# Fitting an antibody Fv to a DUF6894 protein

The surface this antibody covers combines a helix bearing hydrophobic and charged side chains, part of a strand, and a loop rich in acidic residues. It belongs to a DUF6894 domain-containing protein from Hyphomicrobiales.

Target sequence: MPRFHFNVHDGYSKSDHEGTELPDWKAARTEAIRLAGMLILDEAERIAREPDWHMDVADERGLILFRLDLTIVEAPVTQGWR

Starting design: VH: EVQLVQSGAEVKKPGSSVKVSCKASGGTSIYELYSWVRQAPGQGLEWMGGILVFTGTTNYAQKFQGRVTITADESTSTAYMELSSLRSEDTAVYYCARLRFVNFGETIWGQGTLVTVSS VL: NFMLTQPHSVSESPGKTVTISCTRSSGSSEGDLVYWYQQRPGSAPTTVIYRDDQRASGVPDRFSGSIDSSSNSASLTISGLKTEDEADYYCQSLHFITLIWVFGGGTKLTVL

Structure prediction before any mutation:
């Protein structure tokens, strides 16, 4: 089975050196969504302070196959609030 | 592949604390869940708690809440379990166990650490 | 809060088939993954089945796991029993989100 690496960037780069064997890239995409949900649940307050959160899913060659982005878009009325 | 090597057996007096280490010899990963499980003589397996290495988030079985502290050191690939206010009924073999929470693979078990609590 | 109930012991002759049950006492099994462990006397547990029905590395295909959601139960089936299969067997649930573990009481398998 192919091996995929789930690398998170949450203000710091956190590399998944071990990786996980999954049947194909569609299975990797589904797992990326599940994994992101788990991480977001545990780190919601930190992510709210550092909104540039994403996950790059790479194959064994290091080729990024897809990216998940978490984006918080603030309405204009909040511009200038502290 | 990955092997978990635990610290050696310990003999403790009631009221003291014990801290058991669990080192992953095959390297470290950010998506590891380390759990601690104990087994008293002649008894079954009892979950104590666990830690998600990525977030440092801990979960403890209610029975041990307030007495157990689980930590991890990513730089040394080592998880720790500390149990305080020891009683004779805490005499058991303490196991660390590890799995990846990405696609939930098989559990890897340490060799166990005997902790004896006696006067 | 729930318990996993296993028979205390089961026995069967070599070459036969045995099934060890693991029944959840209350609540939904939704979100749970079931693991099965083998433990021989004086040894650490080893994984036999992970994620309900997946055999761990090196486990013979005569070991199989299954889930019956209608009865809130899981089963470990061992066909072609060998004397080397004599051990204690534990089921364990892993909650998919909270990652809380619950163990069954264990089953002593005797091969006569």
């Amino acid at each position: 089975m192919p091996r995929f690496h789930f690398n998170v960037h949450d203000g710091y780069s956190k590399s998944d050196h071990e990786g996980t064997e999954l049947p194909d890239w569609k299975a990797a995409r589904t797992e990326a969504i599940r994994l992101a949900g788990m991480l977001i649940l545990d780190e919601a307050e930190r992510i709210a302070r550092e909104p540039d959160w994403h996950m790059d899913v790479a194959d064994e060659r290091g080729l990024i196959l897809f990216r998940l982005d978490l984006t918080i878009v603030e309405a204009p009325v909040t511009q200038g609030w502290r | 592949e990955v092997q978990l090597v635990q610290s050696g057996a310990e003999v403790k007096k009631p009221g003291s604390s014990v801290k058991v280490s669990c080192k992953a010899s095959g390297g470290t990963s950010i998506y590891e869940l380390y759990s601690w499980v104990r087994q008293a003589p002649g008894q079954g397996l009892e979950w104590m708690g666990g830690i998600l290495v990525f977030t440092g988030t801990t979960n403890y079985a209610q029975k041990f809440q307030g007495r157990v502290t689980i930590t991890a050191d990513e730089s040394t690939s080592t998880a720790y379990m500390e149990l305080s206010s020891l009683r004779s009924e805490d005499t058991a073999v303490y196991y660390c166990a590890r799995l990846r929470f990405v696609n939930f693979g098989e559990t890897i078990w340490g060799q166990g650490t005997l902790v004896t609590v006696s006067s | 809060n729930f318990m996993l109930t296993q028979p205390h012991s089961v026995s069967e002759s070599p070459g036969k088939t045995v099934t060890i049950s693991c029944t959840r006492s209350s609540g939904s099994s939704e979100g749970d993954l079931v693991y099965w462990y083998q433990q021989r006397p004086g040894s650490a547990p080893t994984t036999v089945i992970y994620r309900d029905d997946q055999r761990a590395s090196g486990v013979p295909d005569r070991f199989s796991g299954s889930i019956d959601s209608s009865s809130n139960s899981a089963s470990l089936t061992i066909s072609g029993l060998k004397t080397e299969d004599e051990a204690d067997y534990y089921c364990q649930s892993l909650h998919f989100i909270t990652l809380i573990w619950v163990f069954g009481g264990g089953t002593k398998l005797t091969v006569l």

Every structure and binding effect here is computed rather than measured. Numbering is sequential along each chain; antibody residues are marked VH or VL, and unmarked residues are the target's. Each candidate is made from and compared with the current lead, initially the starting design.

## 1. VH p.Tyr31Phe + p.Phe104Asp

VH Tyr31 hydrogen-bonds to the Phe6 backbone and touches Phe6, Asp16 and Leu35, while VH Phe104 rests against Arg34. What if one loses its hydroxyl and the other turns acidic?

Prediction: Modelled affinity falls sharply. No reliable binding arrangement emerges, and the pair leaves open which mutation is responsible.

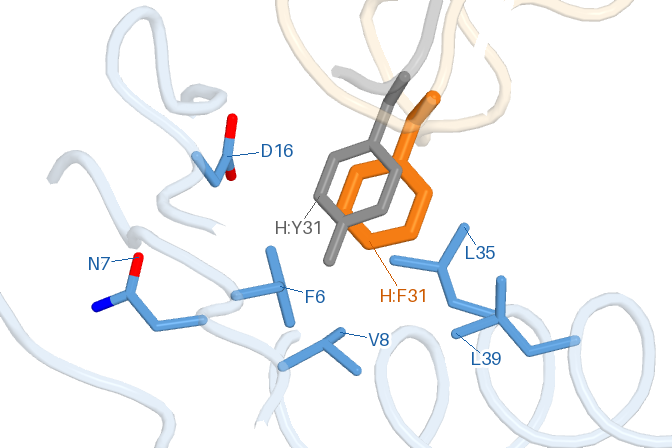
VH p.Tyr31Phe near Phe6, Asp16 and Leu35, with the old side chain gray, the new one orange and target residues blue. Each close-up shows one of several predicted models, with close polar atoms joined by dashes; only those that persist from model to model count as bonds in the text.

## 2. VH p.Ser29Arg + p.Glu32His

VH Ser29 grazes Asp16 and Glu18, and VH Glu32 sits near the like-charged Glu18. How do arginine and histidine fare here?

Prediction: The pair is far inferior by the score. The antibody cannot be placed with confidence, so no contacts explain why.

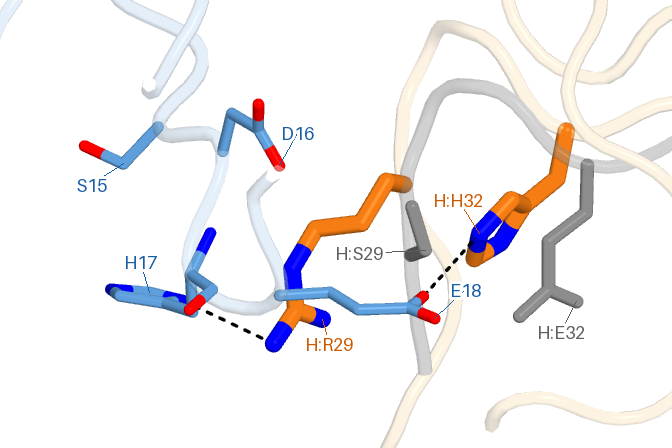
VH p.Ser29Arg + p.Glu32His beside Asp16 and Glu18.

## 3. VH p.Phe54Ile

In CDR-H2, VH Phe54 lies against Val8, Lys14 and Leu39. What does a smaller, branched side chain do?

Prediction: Computed affinity rises, making this the current lead. Isoleucine still touches Lys14 and Leu39, and the VL Phe96 backbone gains a hydrogen bond to Arg34. A compact hydrophobic group may let the antibody settle more comfortably.

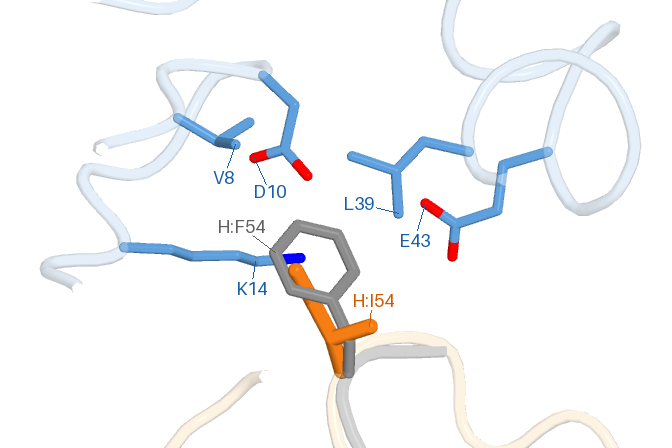
VH p.Phe54Ile among Val8, Lys14 and Leu39.

## 4. VH p.Phe104Asp

In CDR-H3, VH Phe104 leans on Arg34. What happens when aspartate replaces it as the only mutation?

Prediction: It is expected to destabilize the complex severely, with no dependable binding mode. An opposite charge apparently cannot replace a ring against Arg34. This mutation could account for candidate 1 by itself.

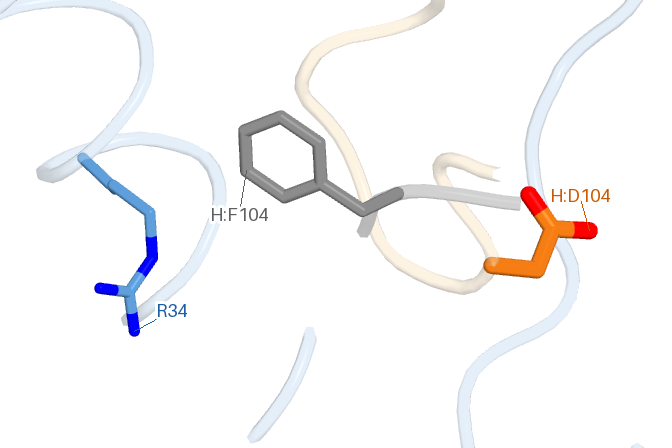
VH p.Phe104Asp beside Arg34.

## 5. VH p.Phe101Val

VH Phe101 contacts Leu35 and Met38, and its backbone hydrogen-bonds to Arg34. How does valine compare?

Prediction: Valine is predicted to boost binding and joins the current lead. The backbone bond and Met38 contact persist, while the Leu35 contact goes. The ring may be bulkier than this spot on the helix needs.

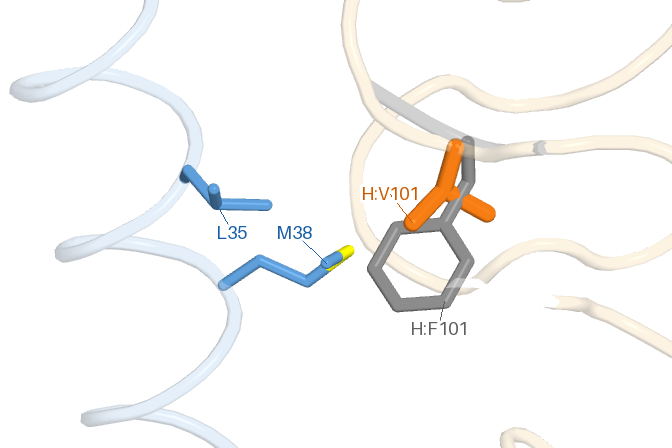
VH p.Phe101Val with Leu35 and Met38.

## 6. VH p.Thr57Lys + VL p.Phe96Thr

VH Thr57 touches Asp42, while VL Phe96 in CDR-L3 only brushes Arg34 and Met38. What follows from changing both?

Prediction: The candidate is superior by the score, and both mutations are kept. Each position retains its contacts, though VH Thr55 loses Asp42. Lysine may complement that acid, but no salt bridge appears and neither mutation can be credited alone.

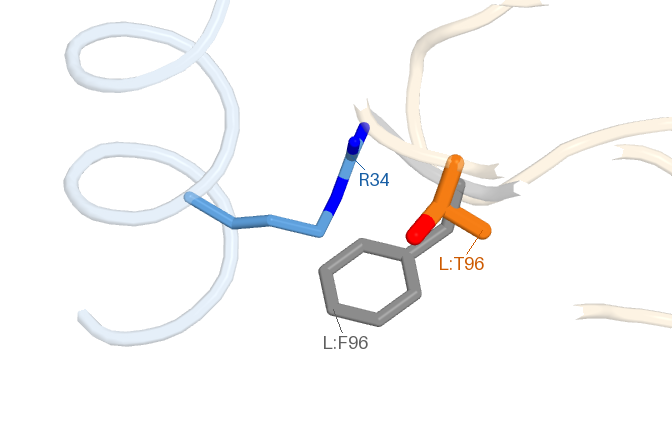
VL p.Phe96Thr near Arg34.

## 7. VH p.Ile54Glu

VH Ile54 meets Lys14 and Leu39, with a backbone hydrogen bond to the former. What does an acid do here?

Prediction: Expected affinity falls. Glutamate forms a salt bridge with Lys14 and still touches Leu39, but approaches Asp10. Repulsion and lost hydrophobicity probably outweigh the bridge.

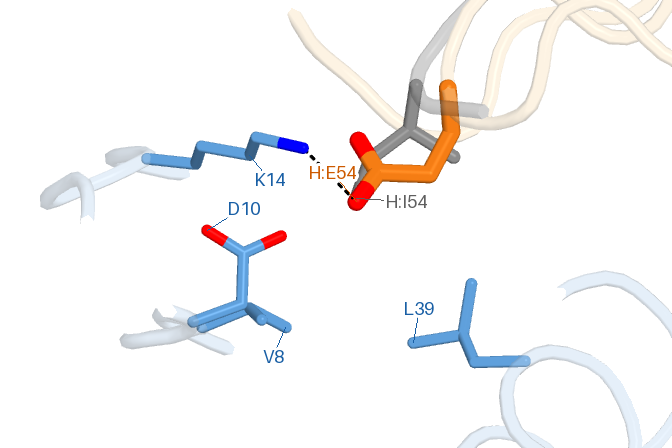
VH p.Ile54Glu among Asp10, Lys14 and Leu39.

## 8. VH p.Glu32Lys + p.Val102Tyr

VH Glu32 neighbors Glu18, and VH Val102 nestles among Phe6, Thr20, Glu31 and Leu35. What comes of reversing the charge and enlarging the valine?

Prediction: Together they are predicted to diminish binding greatly, leaving no trustworthy model of the complex. Tyrosine may overfill the valine's niche, but its effect cannot be separated from lysine's.

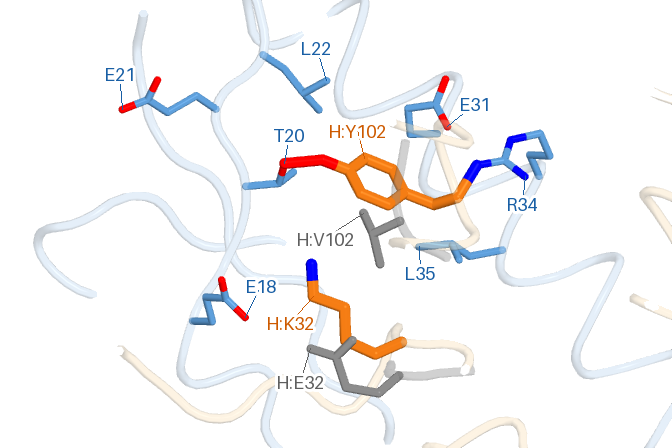
VH p.Glu32Lys + p.Val102Tyr with Glu18, Thr20, Glu31 and Leu35.

## 9. VH p.Phe104Tyr

The VH Phe104 ring lies against Arg34. Does adding a hydroxyl matter?

Prediction: Modelled affinity is about unchanged, so phenylalanine stays. Tyrosine keeps the packing and adds a hydrogen bond to Arg34. Taken with the aspartate result, this suggests the ring is what counts.

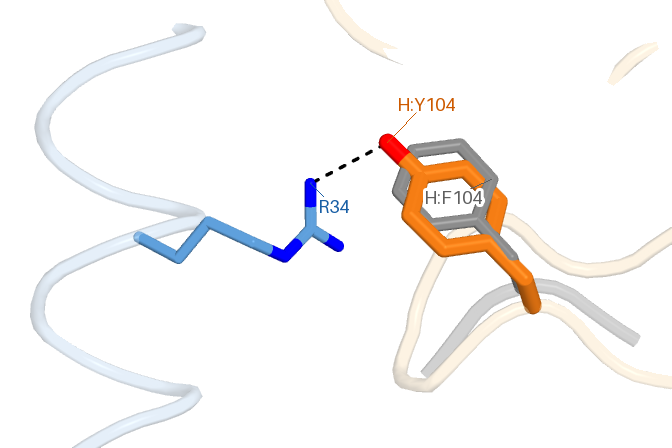
VH p.Phe104Tyr beside Arg34.

## 10. VH p.Lys57Arg + p.Arg100Asn

VH Lys57 touches Asp42. VH Arg100 forms a salt bridge with Asp16, lies along Glu18 and Gly19, and hydrogen-bonds to Thr20 and the Gly19 backbone. What if both are replaced?

Prediction: This candidate is far inferior by the score. VH Arg57 gains a salt bridge to Asp42, but VH Asn100 keeps only the Thr20 bond, and its CDR-H3 neighbors lose Leu22 and Glu31. Those losses probably dominate, though the pair cannot establish that.

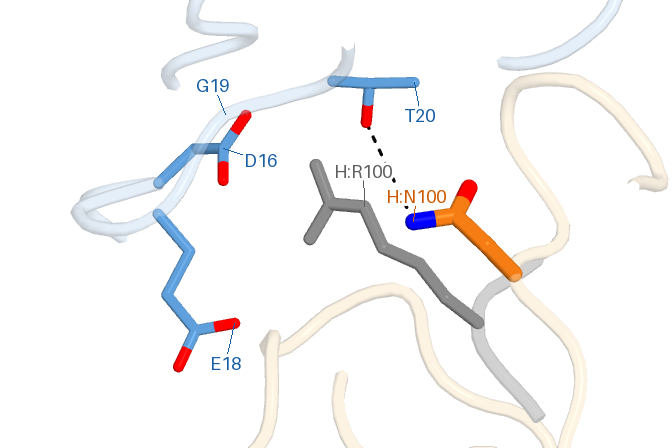
VH p.Arg100Asn with Asp16, Glu18, Gly19 and Thr20.

## 11. VH p.Lys57Glu

VH Lys57 sits against Asp42. What is the effect of reversing its charge?

Prediction: Computed affinity holds roughly steady, and the current lead keeps lysine. Glutamate still touches Asp42 despite their like charges, while VH Arg98 gains a salt bridge to Glu18. Charge at VH position 57 seems to matter little.

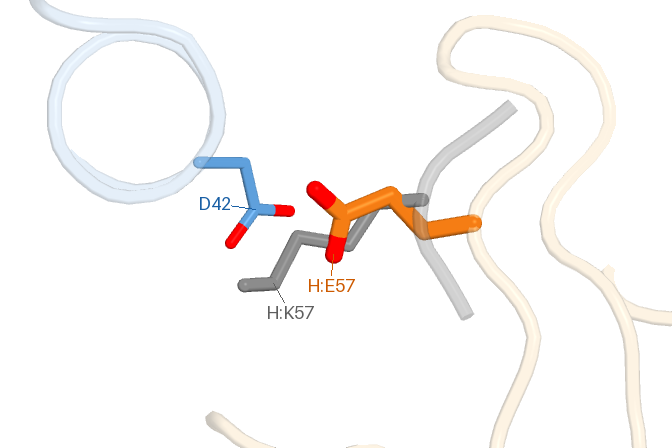
VH p.Lys57Glu beside Asp42.

## 12. VH p.Tyr31Arg

In CDR-H1, VH Tyr31 contacts Phe6, Asp16 and Leu35 and bonds to the Phe6 backbone. How does arginine fare in its place?

Prediction: It is predicted to destabilize the complex greatly. Arginine gives up all those contacts and touches only Lys14. The partly hydrophobic site likely prefers a ring to a flexible, charged chain.

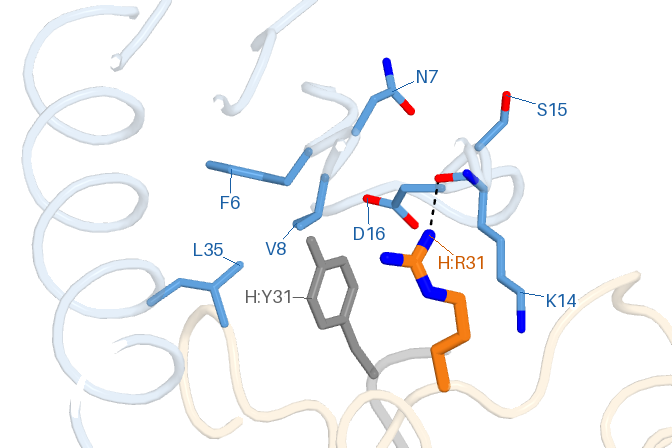
VH p.Tyr31Arg near Phe6, Lys14, Asp16 and Leu35.

## 13. VH p.Arg100Asn

VH Arg100 engages Asp16, Glu18, Gly19 and Thr20. What does asparagine do on its own?

Prediction: Modelled affinity falls. Asparagine merely skims Thr20, probably lacking the reach and charge to hold the acidic loop. The drop is smaller than in candidate 10, suggesting that VH Arg57 offers no rescue there.

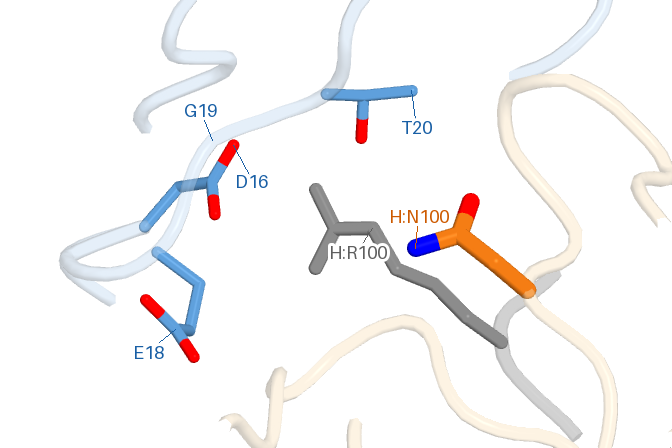
VH p.Arg100Asn beside Asp16, Glu18, Gly19 and Thr20.

## 14. VH p.Glu32Ala

VH Glu32 places its negative charge near Glu18. What if it is trimmed to alanine?

Prediction: The mutation is predicted to stabilize the complex and enters the current lead. Alanine makes no lasting target contact, but VH Arg98 pairs with Glu18 and VH Ile30 reaches Ser15 and Asp16, while some packing elsewhere is lost. Relief of charge repulsion is the likely reason.

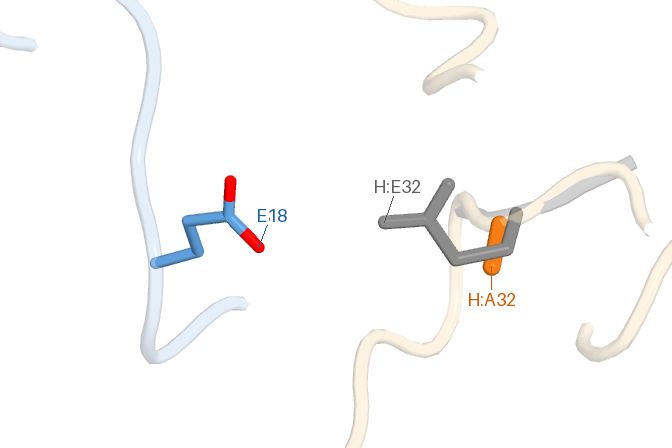
VH p.Glu32Ala near Glu18.

## 15. VH p.Arg100Ile

VH Arg100 pairs with Asp16, touches Glu18 and bonds to Gly19 and Thr20. How does a hydrophobic replacement compare?

Prediction: Expected affinity falls steeply. Isoleucine scarcely reaches Thr20, and VH Asn103 loses Leu22 and Glu31. Like asparagine, it presumably cannot reproduce arginine's polar network.

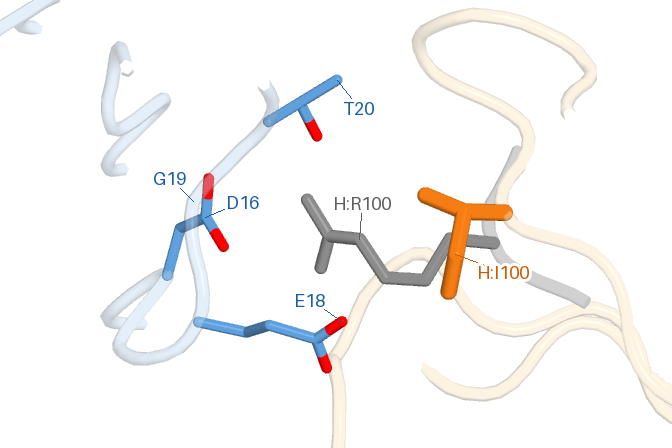
VH p.Arg100Ile with Asp16, Glu18, Gly19 and Thr20.

## Which design comes out on top?

Candidate 14 is far superior to the start by the score, with a confidently modelled interface. It carries VH p.Glu32Ala + p.Phe54Ile + p.Thr57Lys + p.Phe101Val and VL p.Phe96Thr.

Final design: VH: EVQLVQSGAEVKKPGSSVKVSCKASGGTSIYALYSWVRQAPGQGLEWMGGILVITGKTNYAQKFQGRVTITADESTSTAYMELSSLRSEDTAVYYCARLRVVNFGETIWGQGTLVTVSS VL: NFMLTQPHSVSESPGKTVTISCTRSSGSSEGDLVYWYQQRPGSAPTTVIYRDDQRASGVPDRFSGSIDSSSNSASLTISGLKTEDEADYYCQSLHTITLIWVFGGGTKLTVL

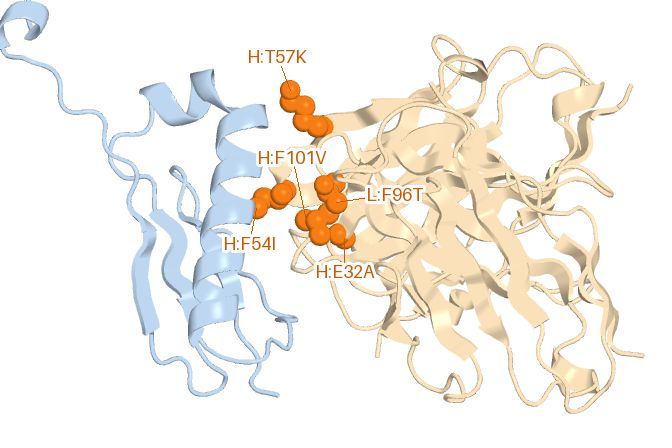
The whole final complex, with the target pale blue, the antibody pale orange and side chains that differ from the start as orange spheres.

## What does this target want from a binder?

The predictions favor an interface carried by CDR-H3 and CDR-H1: long, positive VH Arg100 along the acidic loop, VH Tyr31 against Phe6 and Leu35, and an aromatic ring at VH 104 against Arg34. Compact hydrophobic side chains are preferred at VH 54 and VH 101, and possibly VH 102, which is never changed alone. Small, neutral alanine suits VH 32, while VH 57 tolerates either charge.

They argue against acids at VH 32, VH 54 and VH 104, arginine at VH 31, and shorter, uncharged residues at VH 100. A new salt bridge or hydrogen bond does not by itself raise predicted affinity here.